The target was a DUF6075 family protein from Clostridium, possibly a single domain of it. Its binding site was a largely helical, hydrophobic surface bordered by polar residues and loops.

Target sequence: MLKLISRETKDRYSKILKEMGVIGEGVLEKNKVAALYIICAKENLWDNRKLLFDLSNQNIKEEGFKLVKGKGNRALVLLAFNLFNSYKDDETDVFSIVQKIDRQDRDIVINAINIIWTAA

Starting sequence of the 93-residue minibinder: SEAKLAEDIAKDVVEEAKKRFPDKIGDNYKKLNRLMQLLALLIALLMDKDSLSKIPYKFVKKLFANGMNMEFGIDKEEAKKAFEEAMKKYGYN

Structure prediction before any mutation:
Amino acid sequence: MLKLISRETKDRYSKILKEMGVIGEGVLEKNKVAALYIICAKENLWDNRKLLFDLSNQNIKEEGFKLVKGKGNRALVLLAFNLFNSYKDDETDVFSIVQKIDRQDRDIVINAINIIWTAA
Amino acid sequence: SEAKLAEDIAKDVVEEAKKRFPDKIGDNYKKLNRLMQLLALLIALLMDKDSLSKIPYKFVKKLFANGMNMEFGIDKEEAKKAFEEAMKKYGYN
């Protein structure tokens, strides 16, 4: 039941792969794909992608989430980081993330988990 | 409170799976806890009555089964049965 991912989100994902120097389908682990999907799916996160993700080392930048405006956007970043490497701070758990996610962004959450748990 | 209930439901599903598939799960508690956390997130979305985009019960069941298969090699249909059994007491079919 993967909802159709917009052309804009797909284009953003292709661009971020190019910026990382990644060539070829299936090179990235699903956890990394899911995190990058979230960043591409929301304009505010896409605009801040280099604050959130070290493209050269293919790693999250934990301090970057504090620079993201809006608690719903920050919750999406925490989810992306959690999916990437099981990141979790003491005051934030998965349930806190759900309570803060904007309703129009819930498909982003569902799609990200679907990426994690779906064989190609 | 709804977040707490979603966590309790996810725990019950995982406990049913542990009962049915002890050899496959073994001592992989870190993997299991991560799966439980993601399941709790999906269940919280399932429970949200006011969602503009409501996740269906059978999609959450499918995702859980896929996760159990990928992480532990558990047969997808058997994982679905464990999910269904655990969810009965919460009024889901």

The binder's second helix lay across target residues Val94, Val98, Ile110 and Ile113, its third ran past Asn114 and Trp117, and its first touched Phe95. All structures and binding outcomes here were computed, and none was measured. Each design was compared with the parent sequence, the best found up to that point. Mutations always refer to the binder.

## Design 1: A3Y

A3Y was predicted to be neutral, and the parent sequence was retained. In the first helix, Ala3 had touched target Phe95, whereas the larger tyrosine lay against Val98 and Gln99. The ring apparently exchanged one contact surface for another without net benefit.

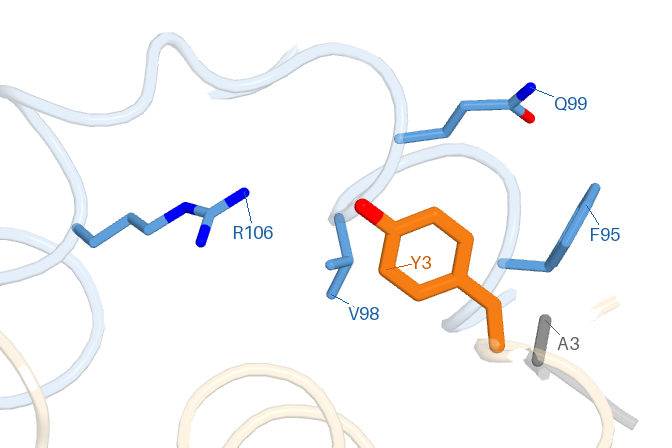
A3Y beside target Phe95, Val98 and Gln99, with the old side chain gray, the new one orange and target residues blue. Dashes in these pictures mark polar contacts in a single prediction; the text goes by what most predictions agree on, which may be fewer bonds.

## Design 2: L63A

L63A was predicted to weaken binding and was discarded. Leu63, in the third helix, had rested against target Asn114, while alanine touched Trp117 instead. Binder Leu38, Leu41 and Ala44 also lost hydrophobic contacts, suggesting that leucine helped seat the neighboring helix.

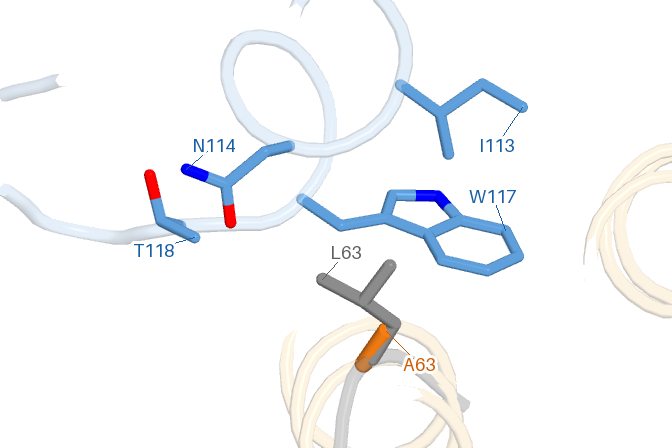
L63A near target Asn114 and Trp117.

## Design 3: L35I

Predicted to stabilize the complex, L35I entered the parent sequence. Both side chains contacted target Trp117 from the second helix. Binder Arg34 gained a salt bridge to Asp89 and Leu46 reached Ile110, although other contacts were lost. Branching closer to the backbone may have subtly improved how the helix sat.

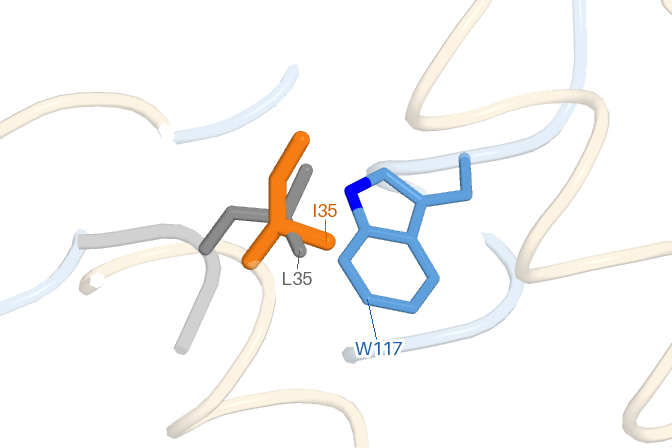
L35I beside target Trp117.

## Design 4: R34K

R34K was also predicted to be beneficial and was carried forward. Like arginine, lysine at this second-helix position hydrogen-bonded to target Asn82 and formed a salt bridge with Asp89. The positive charge was preserved, and the unchanged contacts did not explain the gain.

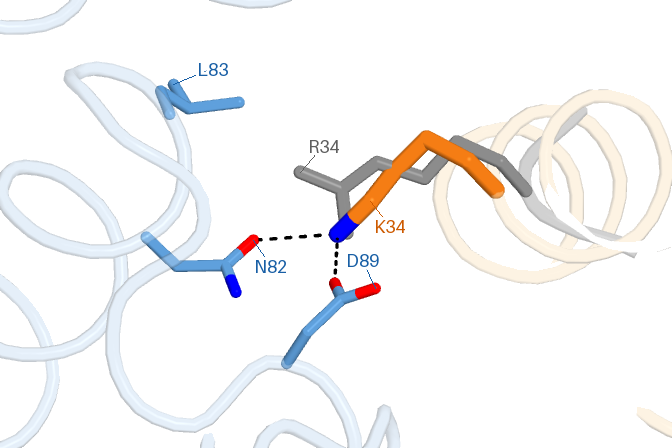
R34K near target Asn82, Leu83 and Asp89.

## Design 5: L63W

L63W was predicted to destabilize the complex severely and was rejected. Leucine had contacted target Asn114 and Trp117. Tryptophan kept Trp117 and both touched Ile113 and hydrogen-bonded to its backbone, but binder Leu42 lost Ile110. Despite its new interactions, the indole was probably too bulky for this space.

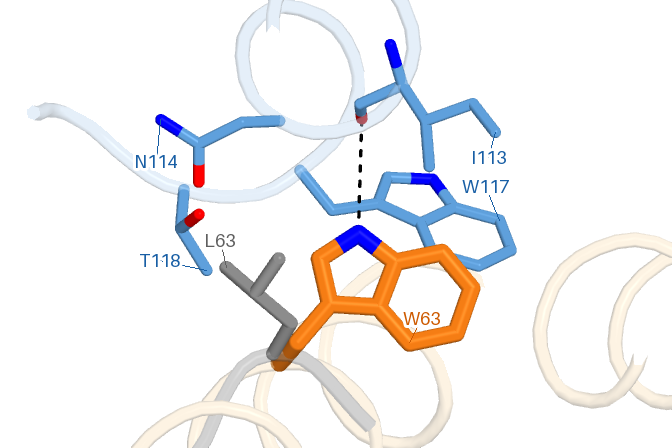
L63W among target Ile113, Asn114 and Trp117.

## Design 6: L38F+L46F+F59Y

L38F+L46F+F59Y was predicted to be strongly deleterious, leaving the parent sequence unchanged. In the second helix, Phe38 added target Leu83 to its Trp117 contact, while Phe46 kept Ile110 but lost Met1. In the third, Tyr59 traded packing against Met1, Ile110 and Asn114 for a hydrogen bond to Asn114. Crowding was plausible, but no single mutation could be blamed.

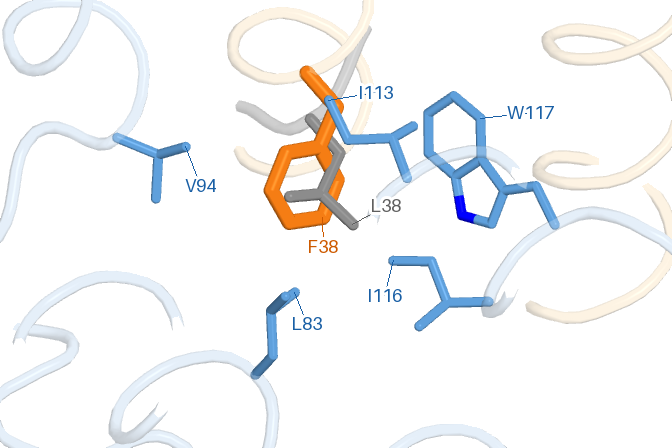
L38F near target Leu83, Ile113 and Trp117.

## Design 7: M70R

Binding was predicted to weaken with M70R, which was not kept. Met70, in the third helix, had lain against target Trp117. Arginine instead hydrogen-bonded to the backbone of Ile116 and Thr118. These bonds, which compete with water, apparently did not repay the lost nonpolar contact.

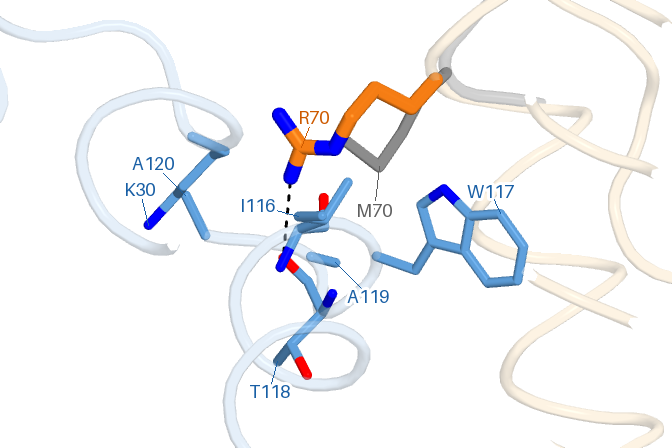
M70R near target Ile116, Trp117 and Thr118.

## Design 8: L45F

L45F was predicted to weaken binding greatly and was dropped. Phenylalanine met the same target residues as leucine: Val98, Arg106, Val109 and Ile110. However, the binder moved on the target, and Leu42 and Leu46, in the same helix, lost Ile110. The pocket seemed unable to accept a ring without displacing the helix.

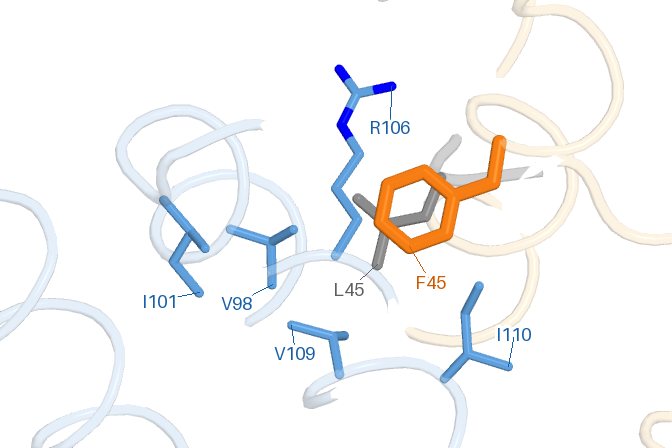
L45F among target Val98, Arg106, Val109 and Ile110.

## Design 9: L41R

L41R was predicted to be highly deleterious and was rejected. Leu41 had projected from the second helix into a pocket of target Leu79, Ile97, Val109 and Ile113. The variant could not be placed reliably, so its contacts were uncertain. Burying a charge among these hydrophobic residues would likely be costly.

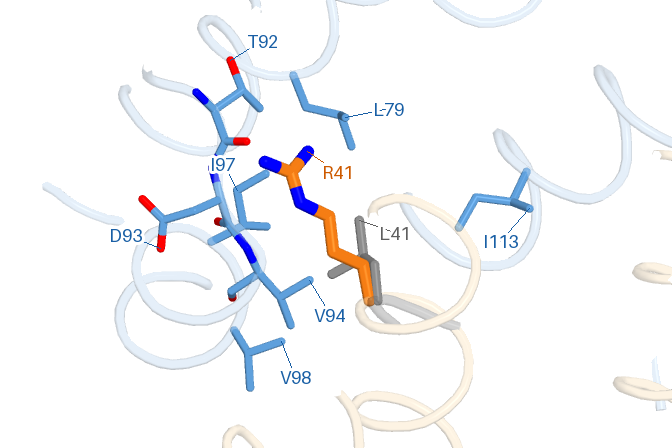
L41R laid onto the earlier design's pose, near target Leu79, Ile97 and Ile113.

## Design 10: S51K+F59Y+G67A

S51K+F59Y+G67A was predicted to strengthen binding and became the parent sequence. Loop position 51 had no persistent target contact before or after. Tyr59 kept target Met1, lost Ile110 and hydrogen-bonded to Asn114 through its added polar group. Ala67 rested against Trp117, which glycine had only grazed, and may also have steadied the third helix. The individual contributions were not separated, but Tyr59 was evidently tolerable in this combination.

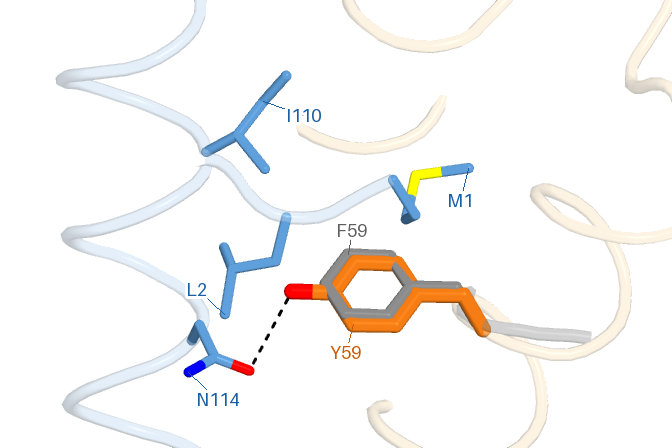
F59Y near target Met1, Ile110 and Asn114.

## Design 11: A3S+L41I+L63N

A3S+L41I+L63N was predicted to destabilize the complex markedly and was discarded. Ser3 left target Phe95 and hydrogen-bonded to Gln99. Ile41 gained Val98 but lost Ile97 and Val109, and Asn63 kept Trp117, though with a polar side chain. Binder Lys34 also lost its salt bridge. Poorer hydrophobic packing was a possible cause, although no mutation was isolated.

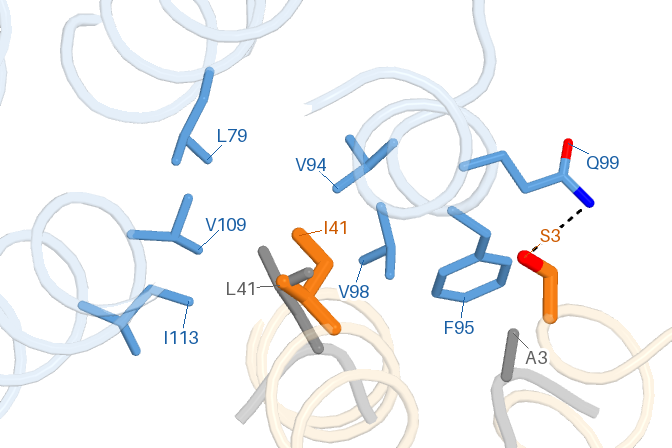
L41I and A3S near target Val94, Phe95, Gln99 and Ile113.

## Design 12: A40E

A40E, predicted to be strongly deleterious, was not retained. Ala40 in the second helix had only brushed target Val94, whereas glutamate lay against Phe95. Binder Leu42 and Leu46 lost Ile110. A carboxylate probably suited this nonpolar patch poorly and disturbed packing further along the helix.

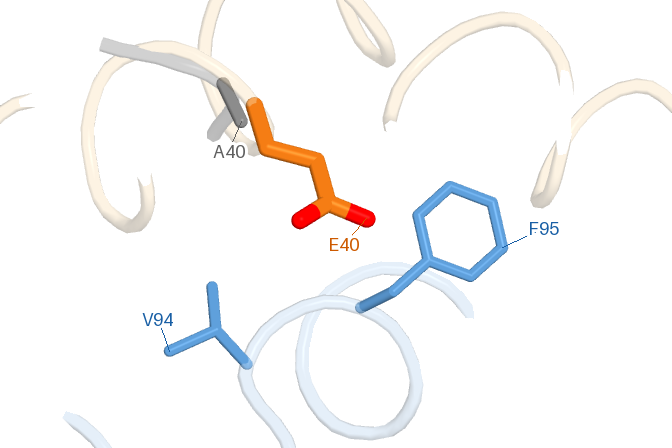
A40E beside target Val94 and Phe95.

## Design 13: I35V+L42M+L63M

The combination I35V+L42M+L63M was predicted to weaken binding and was set aside. Val35 and Met63 both maintained contact with target Trp117, while Met42 kept Ile113 but lost Ile110. Binder Leu46 and Pro56 also left Met1. All the replacements were hydrophobic, so shape or flexibility probably mattered, though the responsible position was unclear.

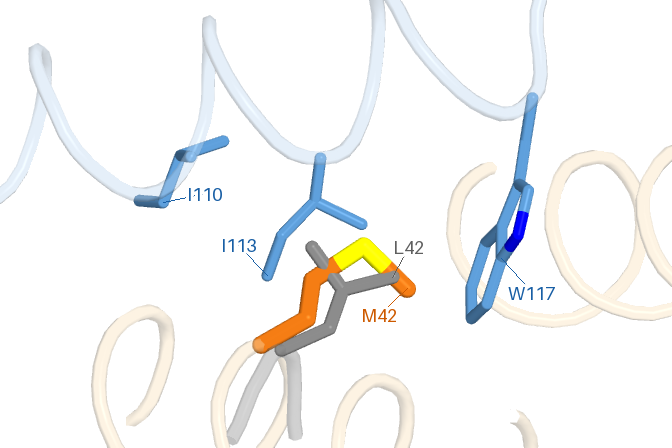
L42M near target Ile110, Ile113 and Trp117.

## Design 14: L63P

A large destabilization was predicted for L63P, and the parent sequence stood. Proline still touched target Trp117, but binder Tyr59 lost its hydrogen bond to Asn114, and Leu46 and Pro56 lost Met1. Lacking a backbone amide hydrogen, proline likely distorted the third helix.

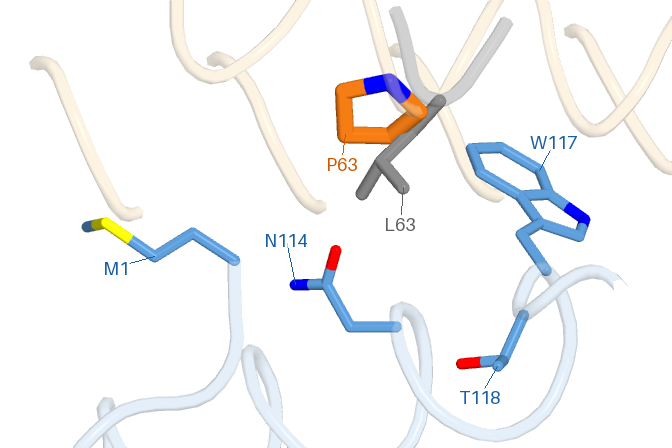
L63P near target Met1, Asn114 and Trp117.

## Design 15: L46W

L46W was predicted to leave binding about the same and was not adopted. Leucine had contacted target Met1 and Ile110, whereas tryptophan made no lasting contact. Binder Glu7 and Gln37 gained hydrogen bonds to the target backbone. Either these compensated, or position 46 contributed little.

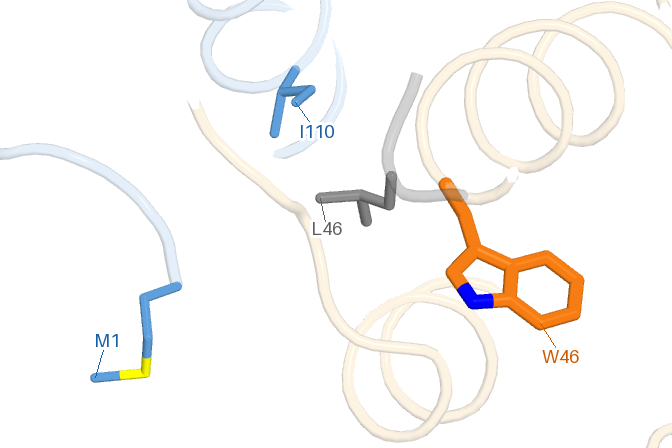
L46W near target Met1 and Ile110.

## Design 16: K34L+F64V+N66D

K34L+F64V+N66D was predicted to weaken binding sharply and was rejected. Leu34 gave up the hydrogen bond to target Asn82 and the salt bridge to Asp89, merely grazing Asn31. In the third helix, Asp66 lost asparagine's hydrogen bond to the Trp117 backbone, while position 64 had no consistent target contact in either form. The missing polar interactions offered a likely, though unisolated, explanation.

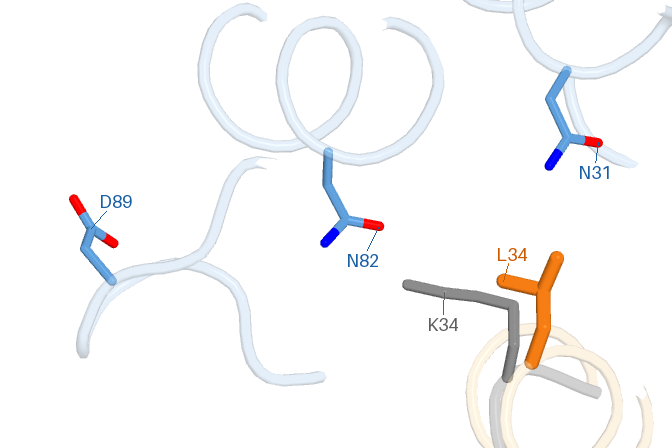
K34L near target Asn31, Asn82 and Asp89.

## Design 17: A3Y

In the current parent sequence, A3Y was predicted to be strongly deleterious and was discarded. Tyrosine kept alanine's contact with target Phe95, reached Gln99 and hydrogen-bonded to Arg106. The binder changed position, however, and Leu42, Leu45 and Leu46 lost hydrophobic contacts. The contrast with Design 1 suggested that tolerance of this ring depended on the rest of the interface.

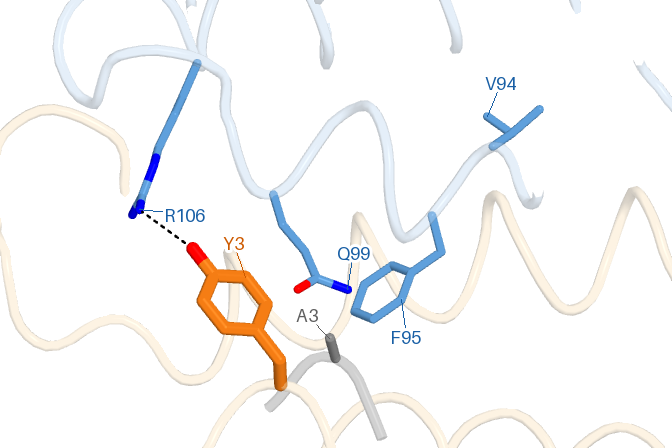
A3Y near target Phe95, Gln99 and Arg106.

## Final design and target preferences

The best design was R34K+L35I+S51K+F59Y+G67A. Its interface was modelled with confidence, and it was predicted to bind far better than the starting sequence.

Final sequence: SEAKLAEDIAKDVVEEAKKRFPDKIGDNYKKLNKIMQLLALLIALLMDKDKLSKIPYKYVKKLFANAMNMEFGIDKEEAKKAFEEAMKKYGYN

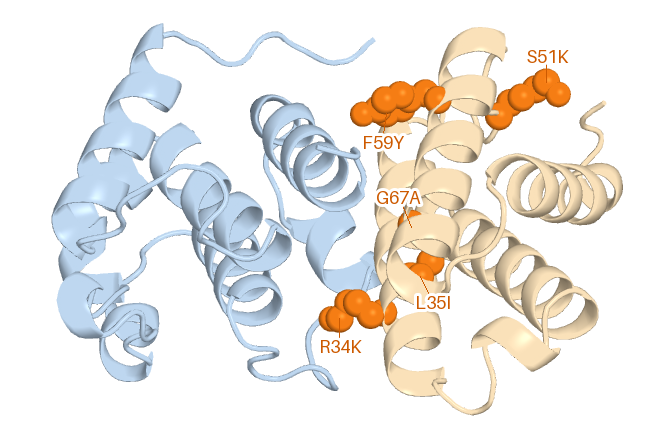
The final complex, with the target pale blue, the binder pale orange and side chains that differ from the start as orange spheres.

The predictions favored a core of medium-sized aliphatic side chains. Binder Leu41, Leu42 and Leu45 covered the target surface formed by Val94, Ile97, Val98, Val109, Ile110 and Ile113. Target Trp117 was surrounded by binder Ile35, Leu38, Leu63, Ala67 and Met70. Isoleucine was preferred to leucine at 35, and leucine at 63 outperformed smaller, bulkier and helix-breaking replacements.

Around this core, the predictions favored lysine at binder position 34, facing target Asn82 and Asp89. The best design also used Tyr59 and Asn66 to hydrogen-bond to Asn114 and the Trp117 backbone, although neither was tested alone. Position 46 was comparatively tolerant.

The predictions argued against charged replacements at binder positions 40, 41 and 70, proline at 63, and large rings at 45, 63 or, in the final background, 3. New hydrogen bonds did not rescue designs in which the hydrophobic packing was disturbed.